The target is the chromosomal replication initiator DnaA from Sphingopyxis.

Target sequence: MTASPLDPRQLARDADAPLAVVRFLFAAAEDDPTLVRLIRGGALDQETVKLRRAIILVSKLHAYASLPQIGRALNRDHSSIQRSLNEAIQMLVEDASFRALCRQIVQTCARFRSAA

Starting antibody Fv, with heavy chain (HC) and light chain (LC) each numbered sequentially: VH: EVQLQESGPSLVKPSQTLSLTCSVTGDSITYLPWSWIRKFPGNKLEYMGYIDDEGDAKYHPSLKSRISITRDTSKNQHYLQLSSVTTEDTATYYCANAAGDYWGEGTLVTVSA VL: DIVLTQSPATLSVTPGDSVSLSCRASQSINSYVHWYQQKSHESPRLLIKYARVRESGIPSRFSGSGSGTDFTLSINSVETEDFGMYFCQQALDESVTFGGGTKLEIK

All structures and binding outcomes here are computed predictions, not measurements.

The first variant changes LC tyrosine 32 to leucine, glutamate 94 to glutamine and valine 96 to proline. Tyr32 contacts target Leu85 and Asn86, while the other two graze target Tyr64. After these mutations, the binder is predicted to hold on more tightly than the starting design, and becomes the template. Leu32 meets target Lys60 and Leu85, Gln94 hydrogen-bonds to Gln69 and the Tyr64 backbone, and Pro96 rests against Tyr64. A closer fit around Tyr64 may contribute.

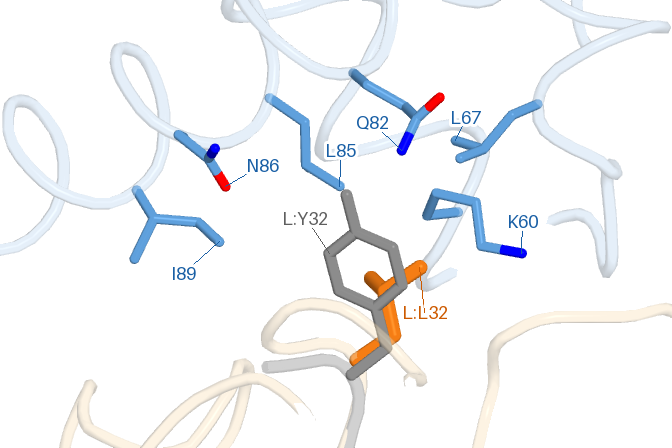
LC tyrosine 32 to leucine near target Lys60, Leu85 and Asn86, with the old side chain gray, the new one orange and the target blue. These views use one predicted model apiece and draw its polar contacts as dashes; some don't hold up in repeat predictions, and the text doesn't count them.

Next, LC leucine 32 returns to tyrosine and glutamine 94 to glutamate, at the positions contacting target Lys60, Leu85, Tyr64 and Gln69. This mutant should bind less avidly than the template. Tyr32 regains target Asn86, but Glu94 loses both hydrogen bonds, and two HC salt bridges disappear. Since Pro96 remains, at least one of the reverted positions appears to matter.

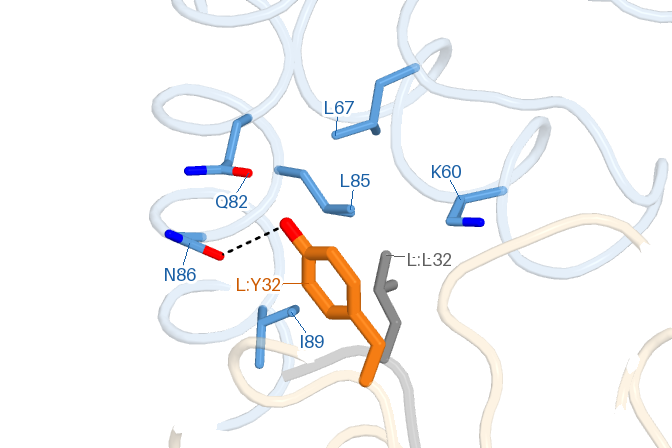
LC leucine 32 to tyrosine near target Lys60, Leu85 and Asn86.

HC aspartate 27 to asparagine comes with proline 33 to phenylalanine. Asp27 grazes target Ala110, and Pro33 lies against His62, Ala63 and Tyr64. The pair likely favors complex formation and is carried forward. Asn27 settles against target Ala110, Phe33 spans Ala20 and Ala63, and HC Ser28 gains a backbone hydrogen bond to Ala110. The two small alanines plausibly leave room for an aromatic ring.

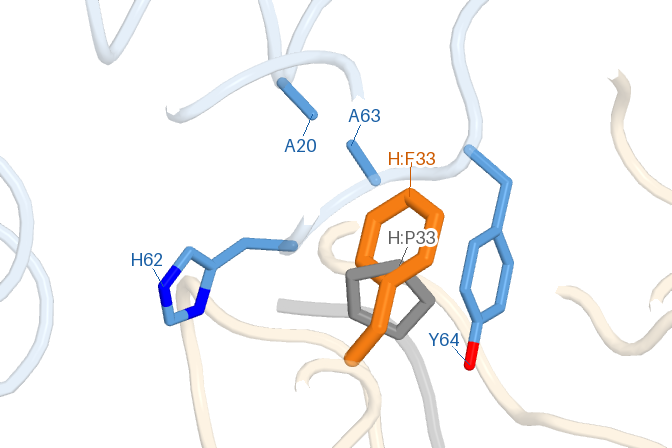
HC proline 33 to phenylalanine near target Ala20, Ala63 and Tyr64.

Another variant takes HC leucine 32 to arginine and aspartate 53 to asparagine. Leu32 touches target Phe24, Val106 and Ala110, while Asp53 forms a salt bridge with Arg23 and a hydrogen bond to the Ala20 backbone. Under these mutations, predicted binding is far worse. Arg32 trades its nonpolar contacts for a hydrogen bond to target His62, and Asn53 merely rests on Ala20. Both lost packing and lost charge pairing could be responsible.

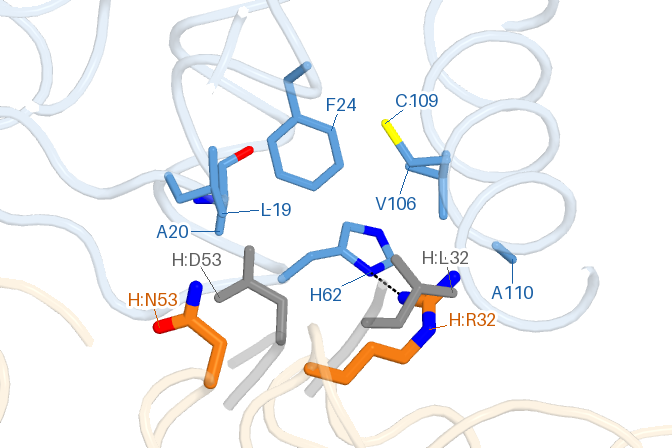
HC leucine 32 to arginine and aspartate 53 to asparagine near target Ala20, Phe24 and His62.

HC asparagine 27 to leucine, phenylalanine 33 to tryptophan and alanine 99 to proline alter residues touching target Ala110, the Ala20/Ala63 pair and the Leu61/His62 pair, respectively. The computed outcome against the template is a large loss. Leu27 and Trp33 keep their partners, Trp33 adding Tyr64, but Pro99 loses His62, and two HC hydrogen bonds to Tyr64 vanish. Added bulk or a constrained backbone may disturb the fit there.

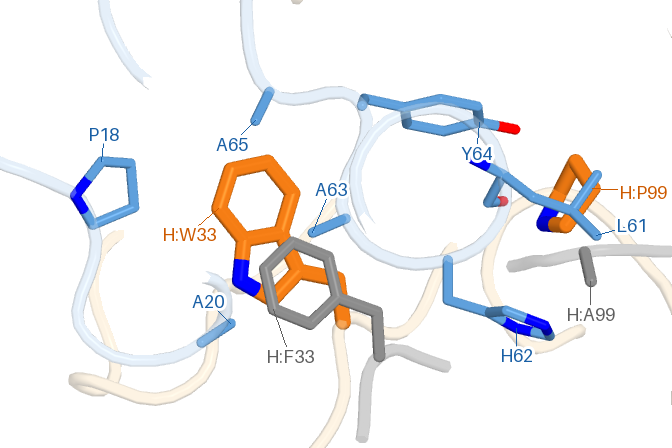
HC phenylalanine 33 to tryptophan and alanine 99 to proline near target Ala20, Leu61, His62 and Tyr64.

HC tyrosine 50 to tryptophan and glutamate 54 to lysine join LC aspartate 93 to phenylalanine. Tyr50 lies against target Tyr64, Glu54 pairs with Arg9, and Asp93 brushes Lys60 and Tyr64. The binder is expected to hold on far more loosely than the template. No reliable complex emerges, though repulsion between Lys54 and target Arg9 is one possible cause.

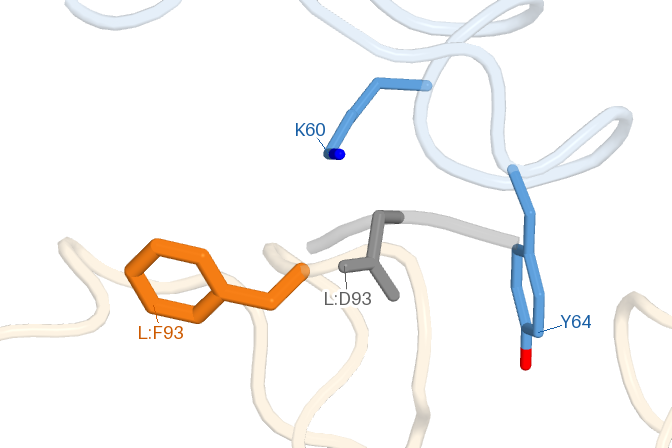
LC aspartate 93 to phenylalanine near target Lys60 and Tyr64.

HC threonine 30 to isoleucine changes a residue without a steady partner, and HC tyrosine 50 to histidine changes a ring touching target Tyr64. This mutant should bind about as the template does, so the template stays. Ile30 only grazes target Arg23, and His50 keeps Tyr64, suggesting that a smaller ring suffices. Losses along the first HC loop may be offset by new hydrogen bonds elsewhere.

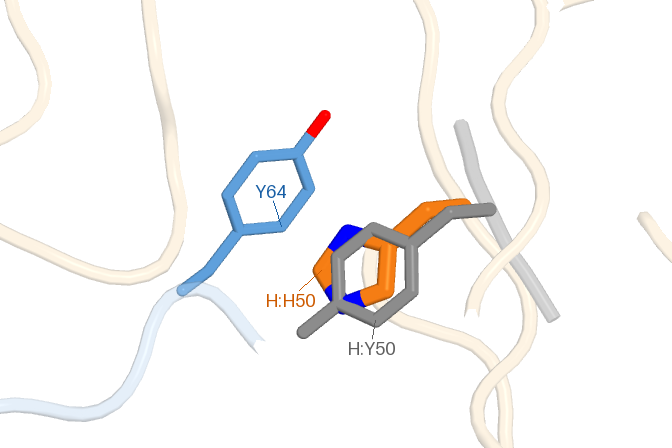
HC tyrosine 50 to histidine beside target Tyr64.

HC aspartate 53 to asparagine now accompanies LC tyrosine 50 to leucine. Asp53 pairs with target Arg23, while Tyr50 covers Leu57, Leu61, Ile89 and Leu92 and hydrogen-bonds to the Leu57 backbone. The combination likely disfavors complex formation. Asn53 makes only glancing contacts, although HC Glu54 picks up Arg23. Leu50 retains just Leu61 and Ile89, probably because it lacks tyrosine's reach and hydroxyl.

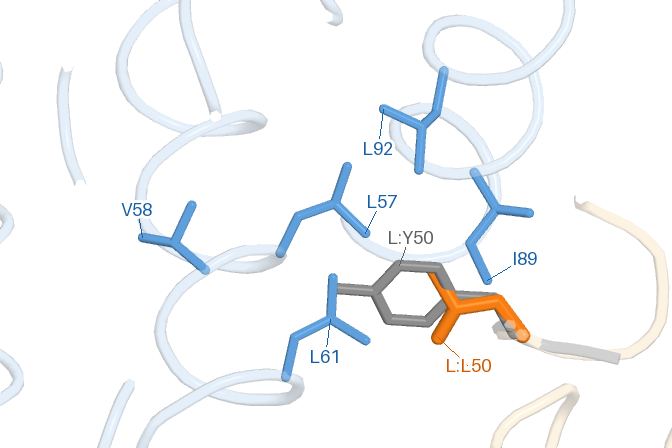
LC tyrosine 50 to leucine near target Leu57, Leu61, Ile89 and Leu92.

The next variant combines HC leucine 32 to glycine with LC tyrosine 50 to asparagine, alanine 91 to isoleucine and proline 96 to valine. Leu32 and Tyr50 cover the target's nonpolar patches around Phe24 and Leu57, and the other two touch Tyr64. Modelled binding is far worse, with no dependable pose. Stripping hydrophobic cover from both patches is a plausible explanation.

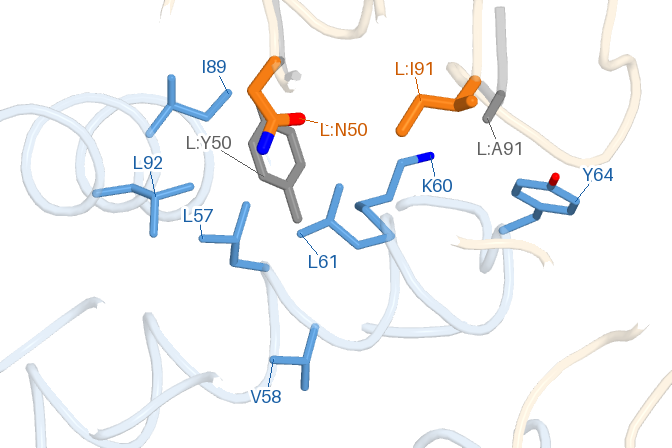
LC tyrosine 50 to asparagine and alanine 91 to isoleucine near target Leu57, Tyr64 and Ile89.

HC threonine 30 to serine comes with LC serine 31 to glutamine, alanine 91 to isoleucine and aspartate 93 to asparagine. Thr30 has no steady partner, Ser31 grazes target Ile89, Ala91 touches Tyr64, and Asp93 brushes Lys60 and Tyr64. The predicted outcome is a gain, making this the template. Gln31 hydrogen-bonds to target Asn86 and lies against Ile89, while Ile91 keeps Tyr64 and adds a backbone hydrogen bond to Lys60. Ser30 and Asn93 gain nothing, so glutamine's longer reach and the fit at 91 are the likelier contributors.

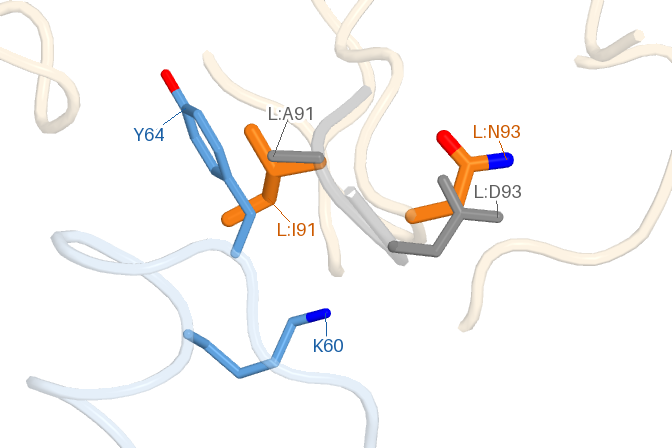
LC alanine 91 to isoleucine and aspartate 93 to asparagine near target Lys60 and Tyr64.

Four HC mutations follow: asparagine 27 to phenylalanine, tyrosine 50 to phenylalanine, aspartate 53 to valine and glutamate 54 to histidine. The old residues contact target Ala110, Tyr64, Arg23 and Arg9, respectively. Afterward, the binder is predicted to hold on much more loosely. Phe27 has no steady contact, Phe50 keeps Tyr64, and Val53 and His54 both touch Leu19. That packing seems a poor substitute for two salt bridges.

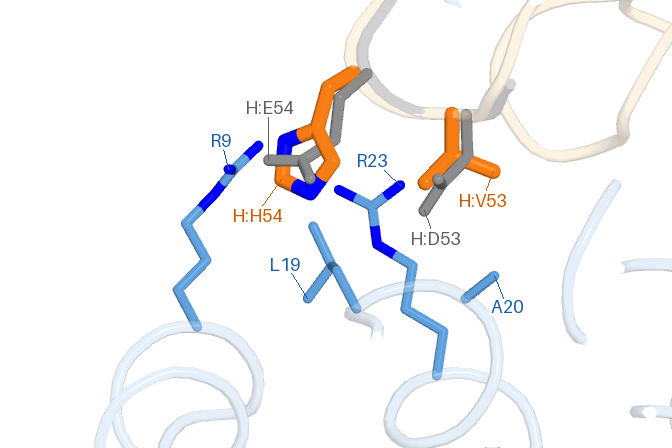
HC aspartate 53 to valine and glutamate 54 to histidine near target Arg9, Leu19 and Arg23.

HC serine 28 to alanine and phenylalanine 33 to tyrosine alter residues contacting target Ala110 and Phe112, and Ala20 and Ala63, respectively. The mutant should bind much as the template does and is not adopted. The contacts persist, probably because position 28 hydrogen-bonds through its backbone and position 33 keeps its ring.

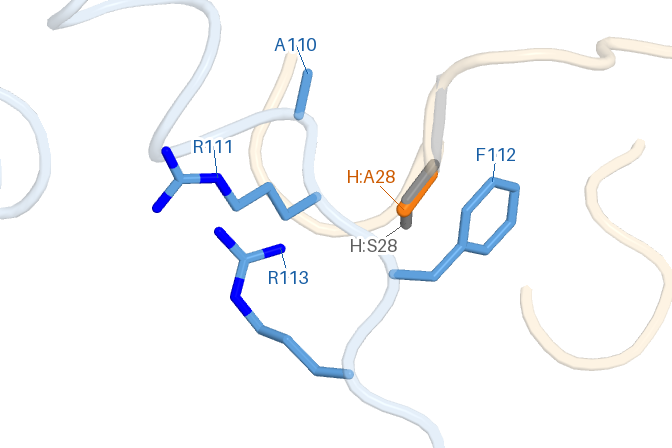
HC serine 28 to alanine near target Ala110 and Phe112.

LC tyrosine 50 to arginine is paired with LC arginine 52 to aspartate. Tyr50 covers target Leu57, Lys60, Ile89 and Leu92, while Arg52 touches Ile89 and hydrogen-bonds to Gln90. These mutations likely disfavor complex formation strongly, and no credible pose results. A charge may be poorly tolerated on this largely nonpolar patch, and aspartate may be too short to reach Gln90.

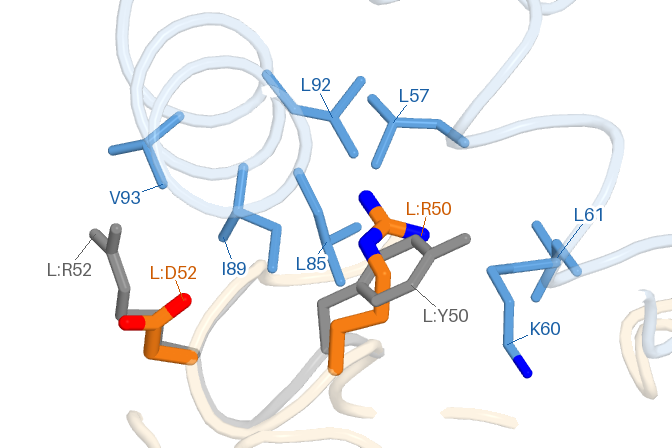
LC tyrosine 50 to arginine and arginine 52 to aspartate, overlaid on the template's pose near target Leu57, Lys60 and Ile89.

HC serine 28 to arginine and aspartate 53 to tryptophan join LC arginine 52 to proline and leucine 92 to phenylalanine. The old residues engage target Ala110, Arg23, Gln90 and Lys60, respectively. Under this set, computed binding is far worse. Arg28 has no steady partner, Pro52 loses Gln90, and Phe92 keeps the backbone bond to Lys60. Trp53 spreads over Ala20, Arg23, Phe24 and Cys109, but the added packing apparently cannot offset the lost polar interactions.

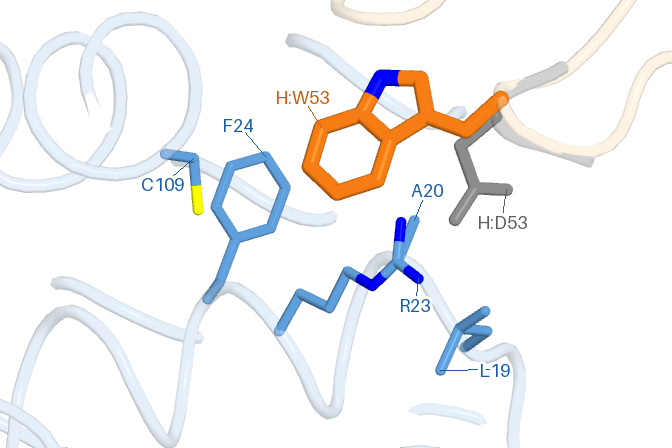
HC aspartate 53 to tryptophan near target Ala20, Arg23, Phe24 and Cys109.

HC aspartate 53 to tryptophan also appears with LC valine 53 to leucine, isoleucine 91 to serine and leucine 92 to phenylalanine. Asp53 pairs with target Arg23, Val53 touches target Leu92, and LC residues 91 and 92 hydrogen-bond to Lys60 through their backbones. The predicted outcome is a large loss. Leu53 adds target Arg99 and Phe92 keeps its bond, but Ser91 loses Lys60 and Trp53 cannot form the salt bridge. Those losses may outweigh the new contacts.

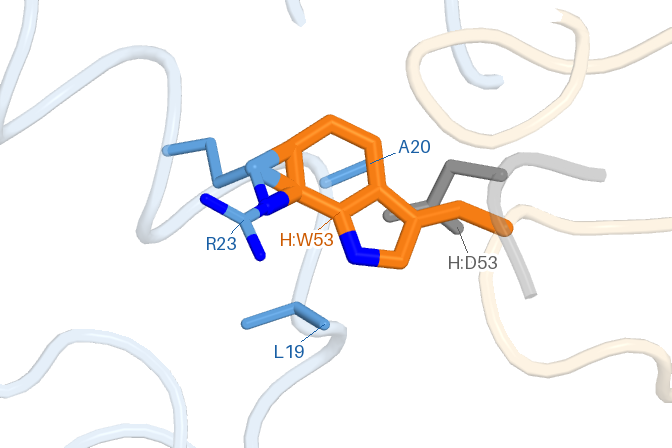
HC aspartate 53 to tryptophan near target Leu19, Ala20 and Arg23.

The best design, predicted to bind far better than the start, carries HC Asn27, Ser30 and Phe33 with LC Gln31, Leu32, Ile91, Asn93, Gln94 and Pro96.

Final sequence: VH: EVQLQESGPSLVKPSQTLSLTCSVTGNSISYLFWSWIRKFPGNKLEYMGYIDDEGDAKYHPSLKSRISITRDTSKNQHYLQLSSVTTEDTATYYCANAAGDYWGEGTLVTVSA VL: DIVLTQSPATLSVTPGDSVSLSCRASQSINQLVHWYQQKSHESPRLLIKYARVRESGIPSRFSGSGSGTDFTLSINSVETEDFGMYFCQQILNQSPTFGGGTKLEIK

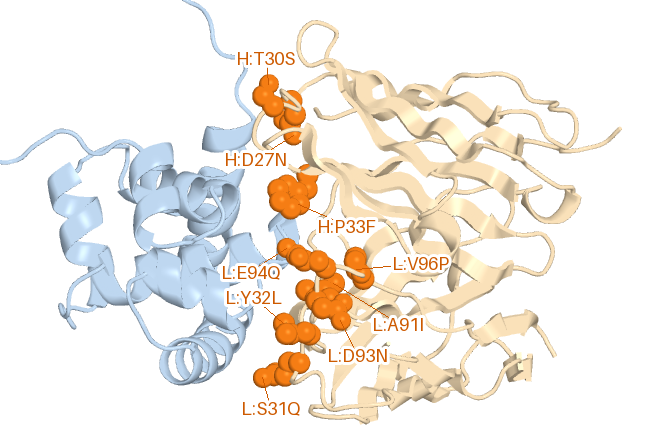
The whole final complex, with the target pale blue, the binder pale orange and side chains that differ from the start as orange spheres.

The predictions favor surrounding target Tyr64 with rings and compact nonpolar side chains, here HC Tyr47 and Tyr50 and LC Ile91 and Pro96. They favor tyrosine at LC 50 over the target's Leu57/Ile89/Leu92 patch, leucine at HC 32 near Phe24 and Val106, and phenylalanine or tyrosine at HC 33 over Ala20 and Ala63. For polar contacts, they favor acids at HC 53 and 54 facing target Arg23 and Arg9, glutamine at LC 31 for Asn86, arginine at LC 52 for Gln90, and LC backbone hydrogen bonds to Lys60.

Every variant replacing HC Asp53, HC Glu54, HC Leu32 or LC Tyr50 is predicted to bind worse, although none is changed alone. On that evidence, avoid trading the acids for neutral, bulky or positive residues, and avoid shrinking or charging the side chains that cover the nonpolar patches.